Student: The target is a prevent-host-death family protein from Actinomycetes, with this sequence: MSPRLSHARPKWPYAHPSSQVRHVLEVLTLPRQAGADPWEAGMSAVHYDSYTEARAHLKDLLDAAEQGRVATVRRDSATTAVVDVKRLRHFLASIVPSRAQVVPEAGGWSVFIAGLPVSADGASFDEAITEMIDALREYAEDWQERLLNAPNHRDNWGLVQLISLSDDEQLRDWLVGAAR

The starting minibinder is: GPDHIILAFDLEKESPEIREKILEFIELVKEWRDNGMDPREIRKAIREFSRFIRELDAEEARRAR

Structure prediction before any mutation:
């Protein structure tokens, strides 16, 4: 099991990880065990050591993921997790805060997220939010196609997952800061 | 108050070349505003510029690999 460490940058009341306006903030991988296979002894996790094994047990892998169990496949030097989309989205929404600022200005409303080159506007608040949803979806597509390795975008993986896994109503709720 | 949309650009994360383009654009926006350009046209331009900056960031990432 190869975990990814959480990424902590900003000062929160409890120092949780999040991206912020960078000028102020950015200056910043067994035994075991006698007698039993650790994957079988008292564990509910599902893990397959090869692509071939995983393919033979695909239903079990997917079922485990849907149940919320740890479900992983090792292929060569890489290990991949299969995760239920609803659970993942919920988690991401809880830890990727909307930093959207919605401000009135002459001729309408503007929406932006500091340090993210995505913005929108509208004649009304609701229109501006609708346009921002479209802009976020465009960003998420760009990210997956060509920005994922760009130094100033690669840390946006969580945001991109959240956008891609959310419907429009969920994104609207996320943008306006309402807990959902 | 200031044009809040311009705050979407994080200059410290951009290469010097791209940073310069952003600064030049910011000055252009100021000039447009001072000359009474329709605010809706200014906001449209800012969205198009944001898309352009993402294209440049992608291009630099390809060249660095």

Tutor: All structures and binding effects here are computed predictions, not measurements.

Student: What does the first round, Lys13Gln/Arg43His in the binder, do?

Tutor: It is predicted to improve binding and becomes the current lead. Gln13 rests against the target's Asn152, as lysine did. His43 gives up arginine's salt bridge to target Asp121 but still touches it, lies against Ser110 and hydrogen-bonds to Glu105. The binder's Arg40 now pairs with Asp121, and its Arg47 reaches target Ala135. This sharing of the acidic patch may help, though neither replacement is tested alone.

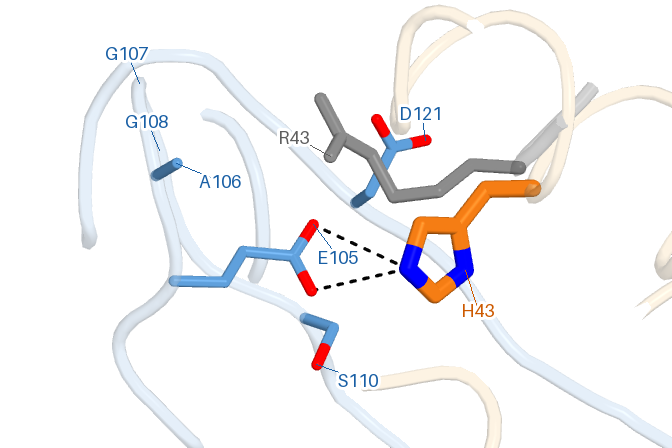
Arg43His near target Glu105, Ser110 and Asp121, with the old side chain gray, the new one orange and target residues blue. Throughout, dashed lines are the polar contacts of just the one model drawn; some don't hold up in repeat predictions, and the text doesn't count them.

Student: And Arg40Phe/Glu55Arg?

Tutor: This scores far below the current lead. In the binder's third helix, Arg40 had a salt bridge to target Asp121 and a hydrogen bond to the Gly107 backbone; phenylalanine finds no lasting contact. Arg55 turns a salt bridge with target Arg146 into a meeting of positive charges. Binder His43 also loses its bond to Glu105. Either disrupted charge pair could be costly.

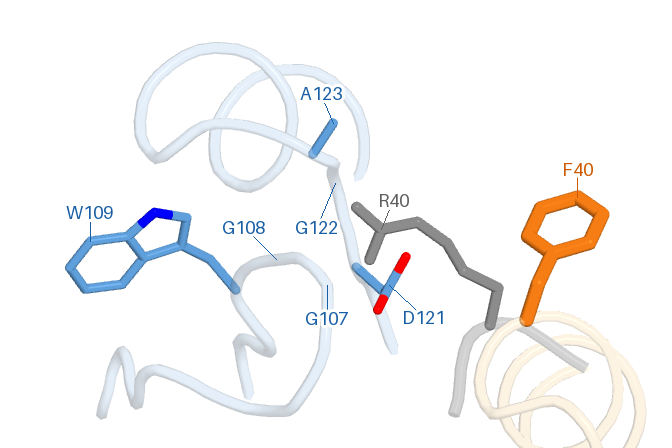
Arg40Phe beside target Gly107 and Asp121.

Student: What about Arg54Tyr/Ala61Ser?

Tutor: The pair is predicted to impair binding severely, and no reliable placement emerges. Arg54 bridged the target's Glu138 and Asp142, hydrogen-bonded to the Pro117 backbone, and lay against Pro117, Tyr139 and Leu147. Ala61 touched target Ala150. Uncharged tyrosine cannot form those salt bridges, making it the likelier cause.

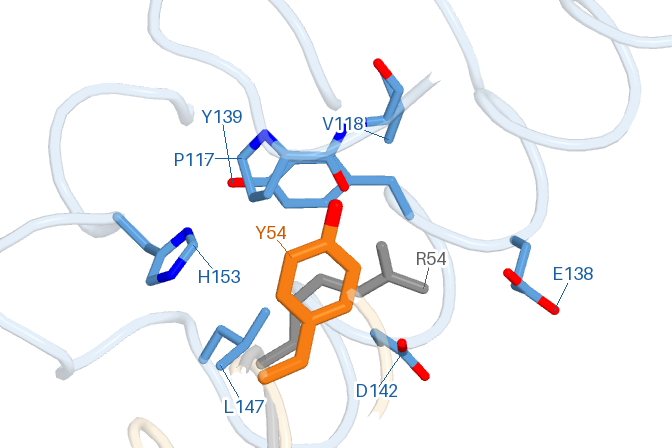
Arg54Tyr laid onto the earlier pose, near target Pro117, Glu138, Tyr139 and Asp142.

Student: How does Asp57Glu fare?

Tutor: It scores far below the current lead, with an uncertain binding position. Asp57 hydrogen-bonded to Asn152 and His153 in a target loop and sat against His153. Glutamate keeps the charge but adds a methylene group, which suggests that reach matters here.

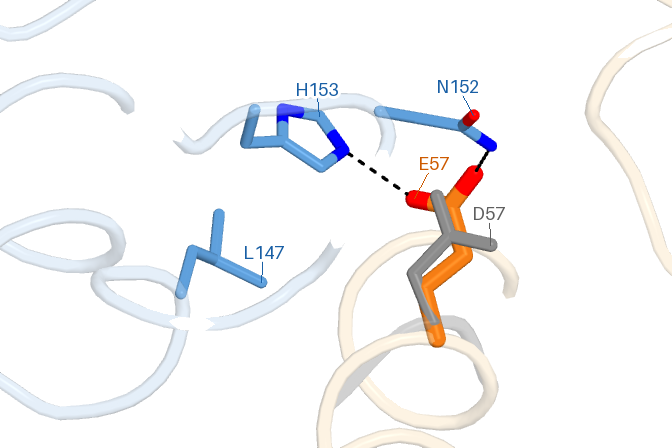
Asp57Glu beside target Asn152 and His153.

Student: And Ala8Glu/Asp57Glu?

Tutor: Again, a large predicted impairment, with no dependable model of the complex. Ala8, in the first helix, only brushed the target stretch from Ile113 to Pro117. Glutamate might crowd it, but Asp57Glu is already so damaging alone that little can be concluded about position 8.

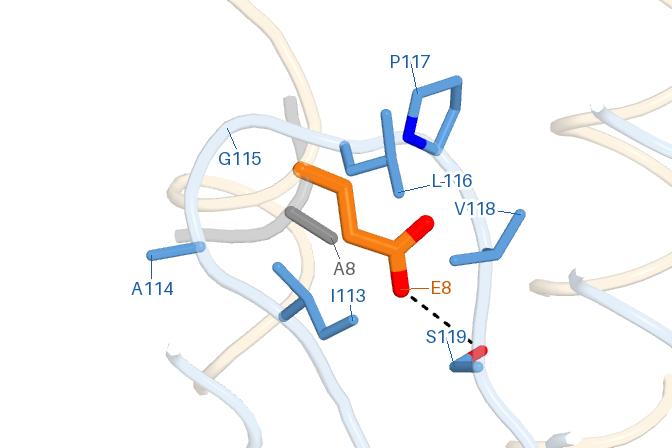
Ala8Glu alongside target Ile113 through Ser119.

Student: What happens with Ile26Arg?

Tutor: It scores above the current lead and is carried forward. Neither side chain at this second-helix position keeps contact with the target, and binder Arg47 loses its touch on target Ala135. The contacts do not explain the gain.

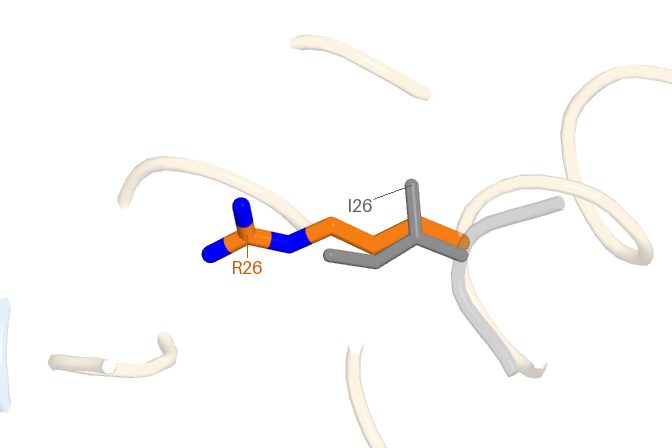
Ile26Arg, with no target residue close enough to draw.

Student: How about His43Phe/Asp57Gln?

Tutor: Together they are predicted to impair binding greatly. Phe43 still lies against target Asp121, but its nonpolar ring cannot keep histidine's hydrogen bond to Glu105. Gln57, longer than aspartate and neutral, still bonds to target His153 but loses Asn152 and the close fit against His153. Both losses may contribute.

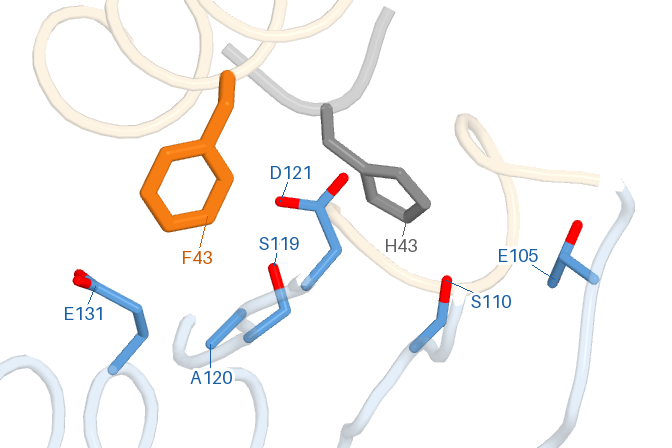
His43Phe near target Glu105 and Asp121.

Student: And His43Arg/Ser50Asn?

Tutor: That lands far below the current lead. Arg43 trades a hydrogen bond to target Glu105 for salt bridges with Glu105 and Asp121 and a bond to the Ala106 backbone. Asn50 keeps serine's contact with target Pro117 and adds a hydrogen bond to Ser119. These richer contacts leave the drop unexplained.

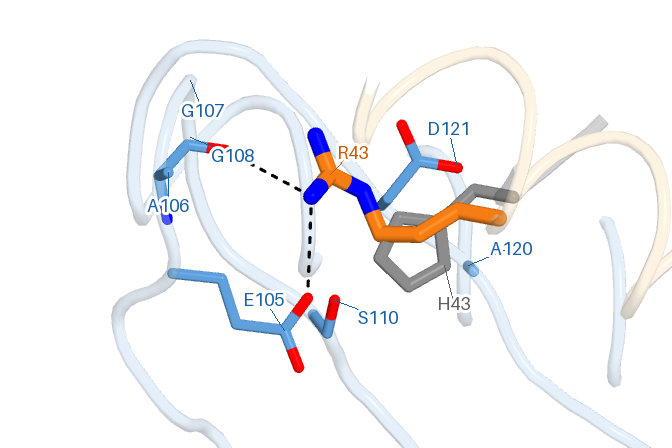
His43Arg near target Glu105, Ala106 and Asp121.

Student: What comes of Arg54Gly/Ala58Ile?

Tutor: Predicted binding is heavily impaired, and the binder sits differently. Gly54 only grazes target Pro151 and Asn152, while position 58 moves from target Arg146 to Pro151. With no side chain to reach Glu138 and Asp142, glycine plausibly removes an anchor, although the bulkier isoleucine may share responsibility.

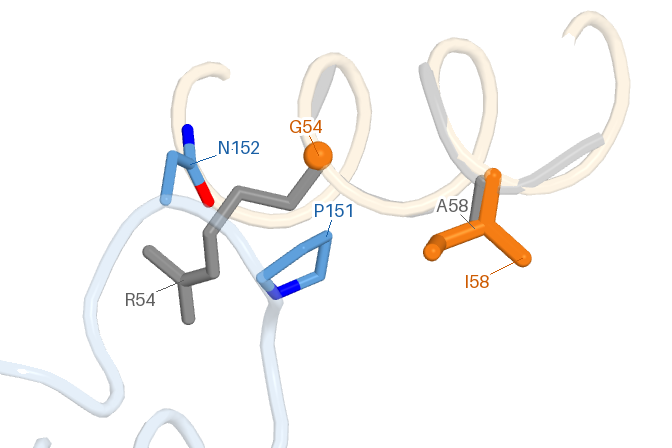
Arg54Gly/Ala58Ile near target Pro151 and Asn152, with the old binder laid onto the new pose.

Student: And Ser50His?

Tutor: It scores about level with the current lead, which stays. Histidine keeps serine's contact with target Pro117 and extends to Val118. There seems to be room for a ring, without a clear reward.

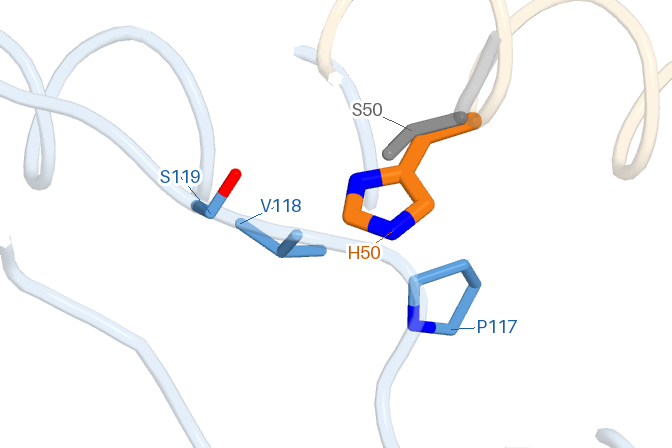
Ser50His beside target Pro117, Val118 and Ser119.

Student: What does Asp10Thr/Glu55Asp do?

Tutor: It is predicted to impair binding. Loop position 10 skims target Gly115 with either residue. Asp55 forms a salt bridge with target Arg146, which Glu55 only grazes in the current lead, so the contacts offer no clear reason for the loss.

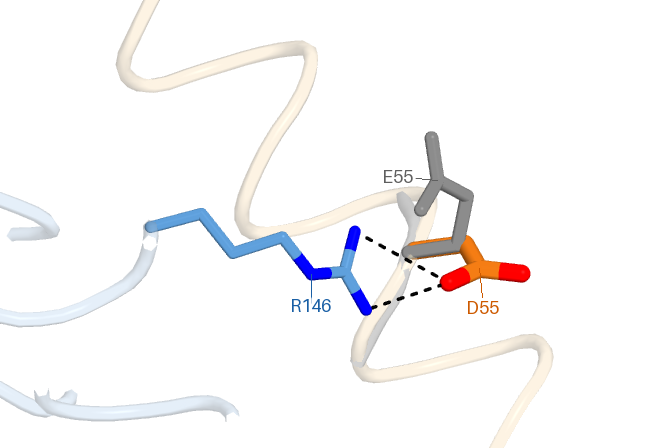
Glu55Asp near target Arg146, with the old binder laid onto the new pose.

Student: What about Gln13Gly/Ala58Gly?

Tutor: This pair is predicted to improve binding and becomes the current lead. Where glutamine leaned on target Asn152, Gly13 hydrogen-bonds to it through the backbone. Ala58 pressed on target Arg146, whereas Gly58 just brushes Arg146 and Leu147. Binder Asp10 also settles against target Gly115, and binder Arg40 bonds to the Gly122 backbone. Trimming side chains may allow a closer fit, but the credit cannot be divided.

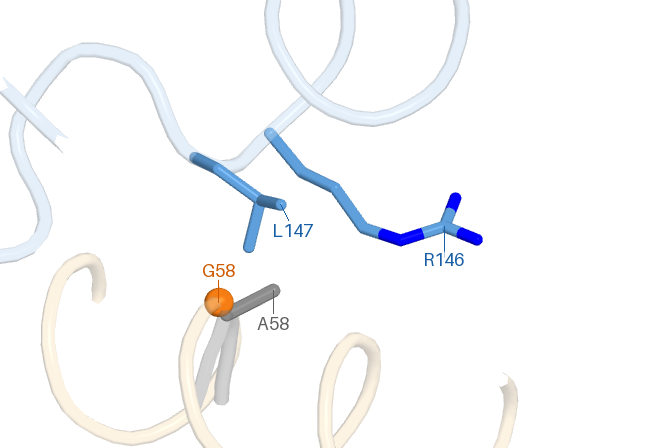
Ala58Gly beside target Arg146 and Leu147.

Student: And Asp10Glu?

Tutor: It scores below the current lead. Glutamate still lies against target Gly115, but the backbone bond from binder Gly13 to target Asn152 disappears. The longer side chain may shift the loop that carries both binder residues.

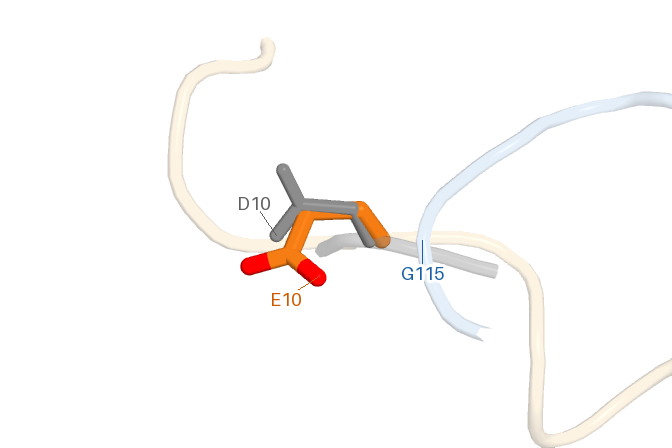
Asp10Glu next to target Gly115.

Student: How does Glu14Ser/Arg51Lys turn out?

Tutor: Binding is predicted to be strongly impaired. Short Ser14 hardly reaches target Asn152, to which glutamate hydrogen-bonded. Lys51 preserves the salt bridge to target Glu138 but loses arginine's snug contact with it. Charge alone may not suffice there, though the lost bond at position 14 could also account for the drop.

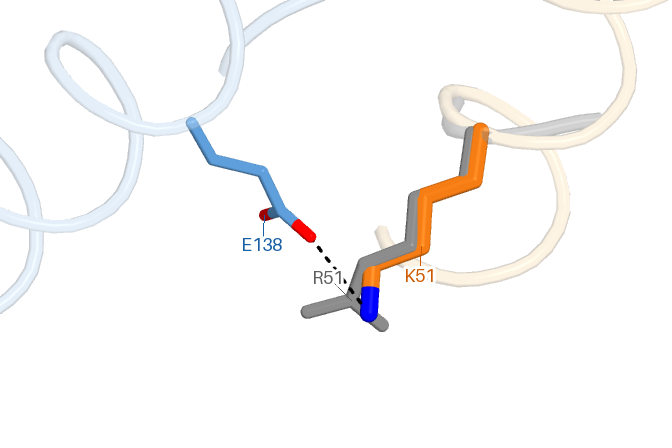
Arg51Lys facing target Glu138.

Student: And Ile5Val/Gly58Glu?

Tutor: They score below the current lead. The smaller Val5 keeps target Phe112 but loses Ser119, and binder Ala8 comes away from target Ala114. Glu58 presses on target Arg146, which glycine scarcely touched. A looser first helix or added bulk at 58 could be responsible.

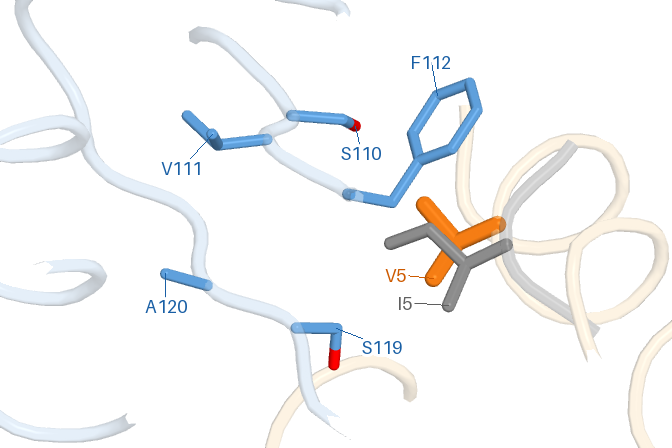
Ile5Val near target Phe112 and Ser119.

Student: What about Gly1Ser/Pro2Glu?

Tutor: This is predicted to impair binding. Gly1 made a backbone hydrogen bond to target Ser110, whereas Ser1 merely skims Glu105. Pro2 brushed Glu105, and Glu2 has no stable partner. Binder Ile5 also loses target Phe112 and Ser119, suggesting that the chain's tip helps seat the first helix.

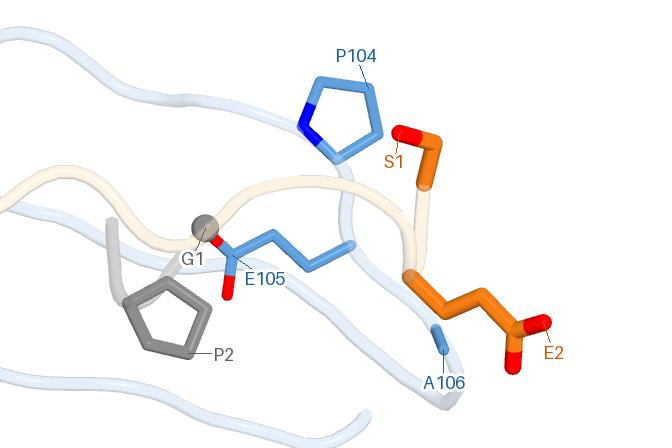
Gly1Ser/Pro2Glu near target Pro104, Glu105 and Ala106, with the old binder laid onto the new pose.

Student: Which design is best overall?

Tutor: The one carrying Lys13Gly, Ile26Arg, Arg43His and Ala58Gly. It scores far above the start, with a confidently modelled interface. Its sequence is: GPDHIILAFDLEGESPEIREKILEFRELVKEWRDNGMDPREIHKAIREFSRFIRELDGEEARRAR

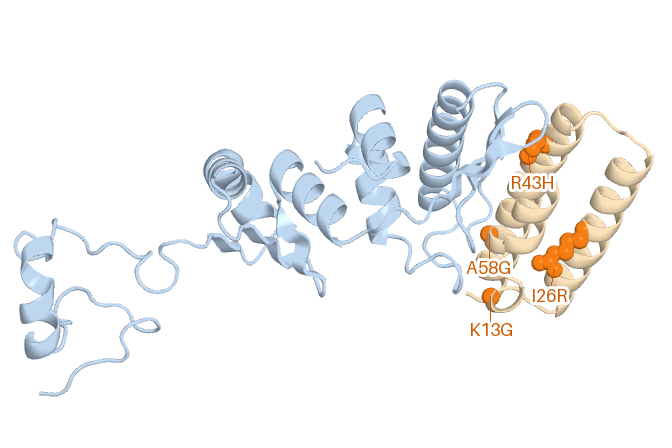
The final complex, with the target pale blue, the binder pale orange and side chains that differ from the start as orange spheres.

Student: So what does this target want from a binder?

Tutor: The predictions favor a third helix that lays arginines along the target's acidic residues: Arg40 at Glu105 and Asp121, Arg47 at Glu131, Arg51 at Glu138, and Arg54 at Glu138 and Asp142. Among them, they favor His43 hydrogen-bonding to Glu105, while position 50 accepts serine or histidine against target Pro117.

At the target's Asn152 and His153, they favor the short Asp57, with binder Glu14 and the Gly13 backbone also bonding to Asn152. Position 58 seems best kept small. In and around the first helix, binder His4, Ile5 and Ala8 cover target Phe112, Phe9 meets Pro117, and Gly1 bonds to Ser110. Arg26 is favored without a visible interface role.

The clearest things to avoid are lengthening Asp57 or Asp10 to glutamate. Paired replacements also argue, less directly, against removing Arg40, Arg51 or Arg54, shrinking Ile5 or Glu14, altering the chain's tip, or placing a positive charge opposite target Arg146.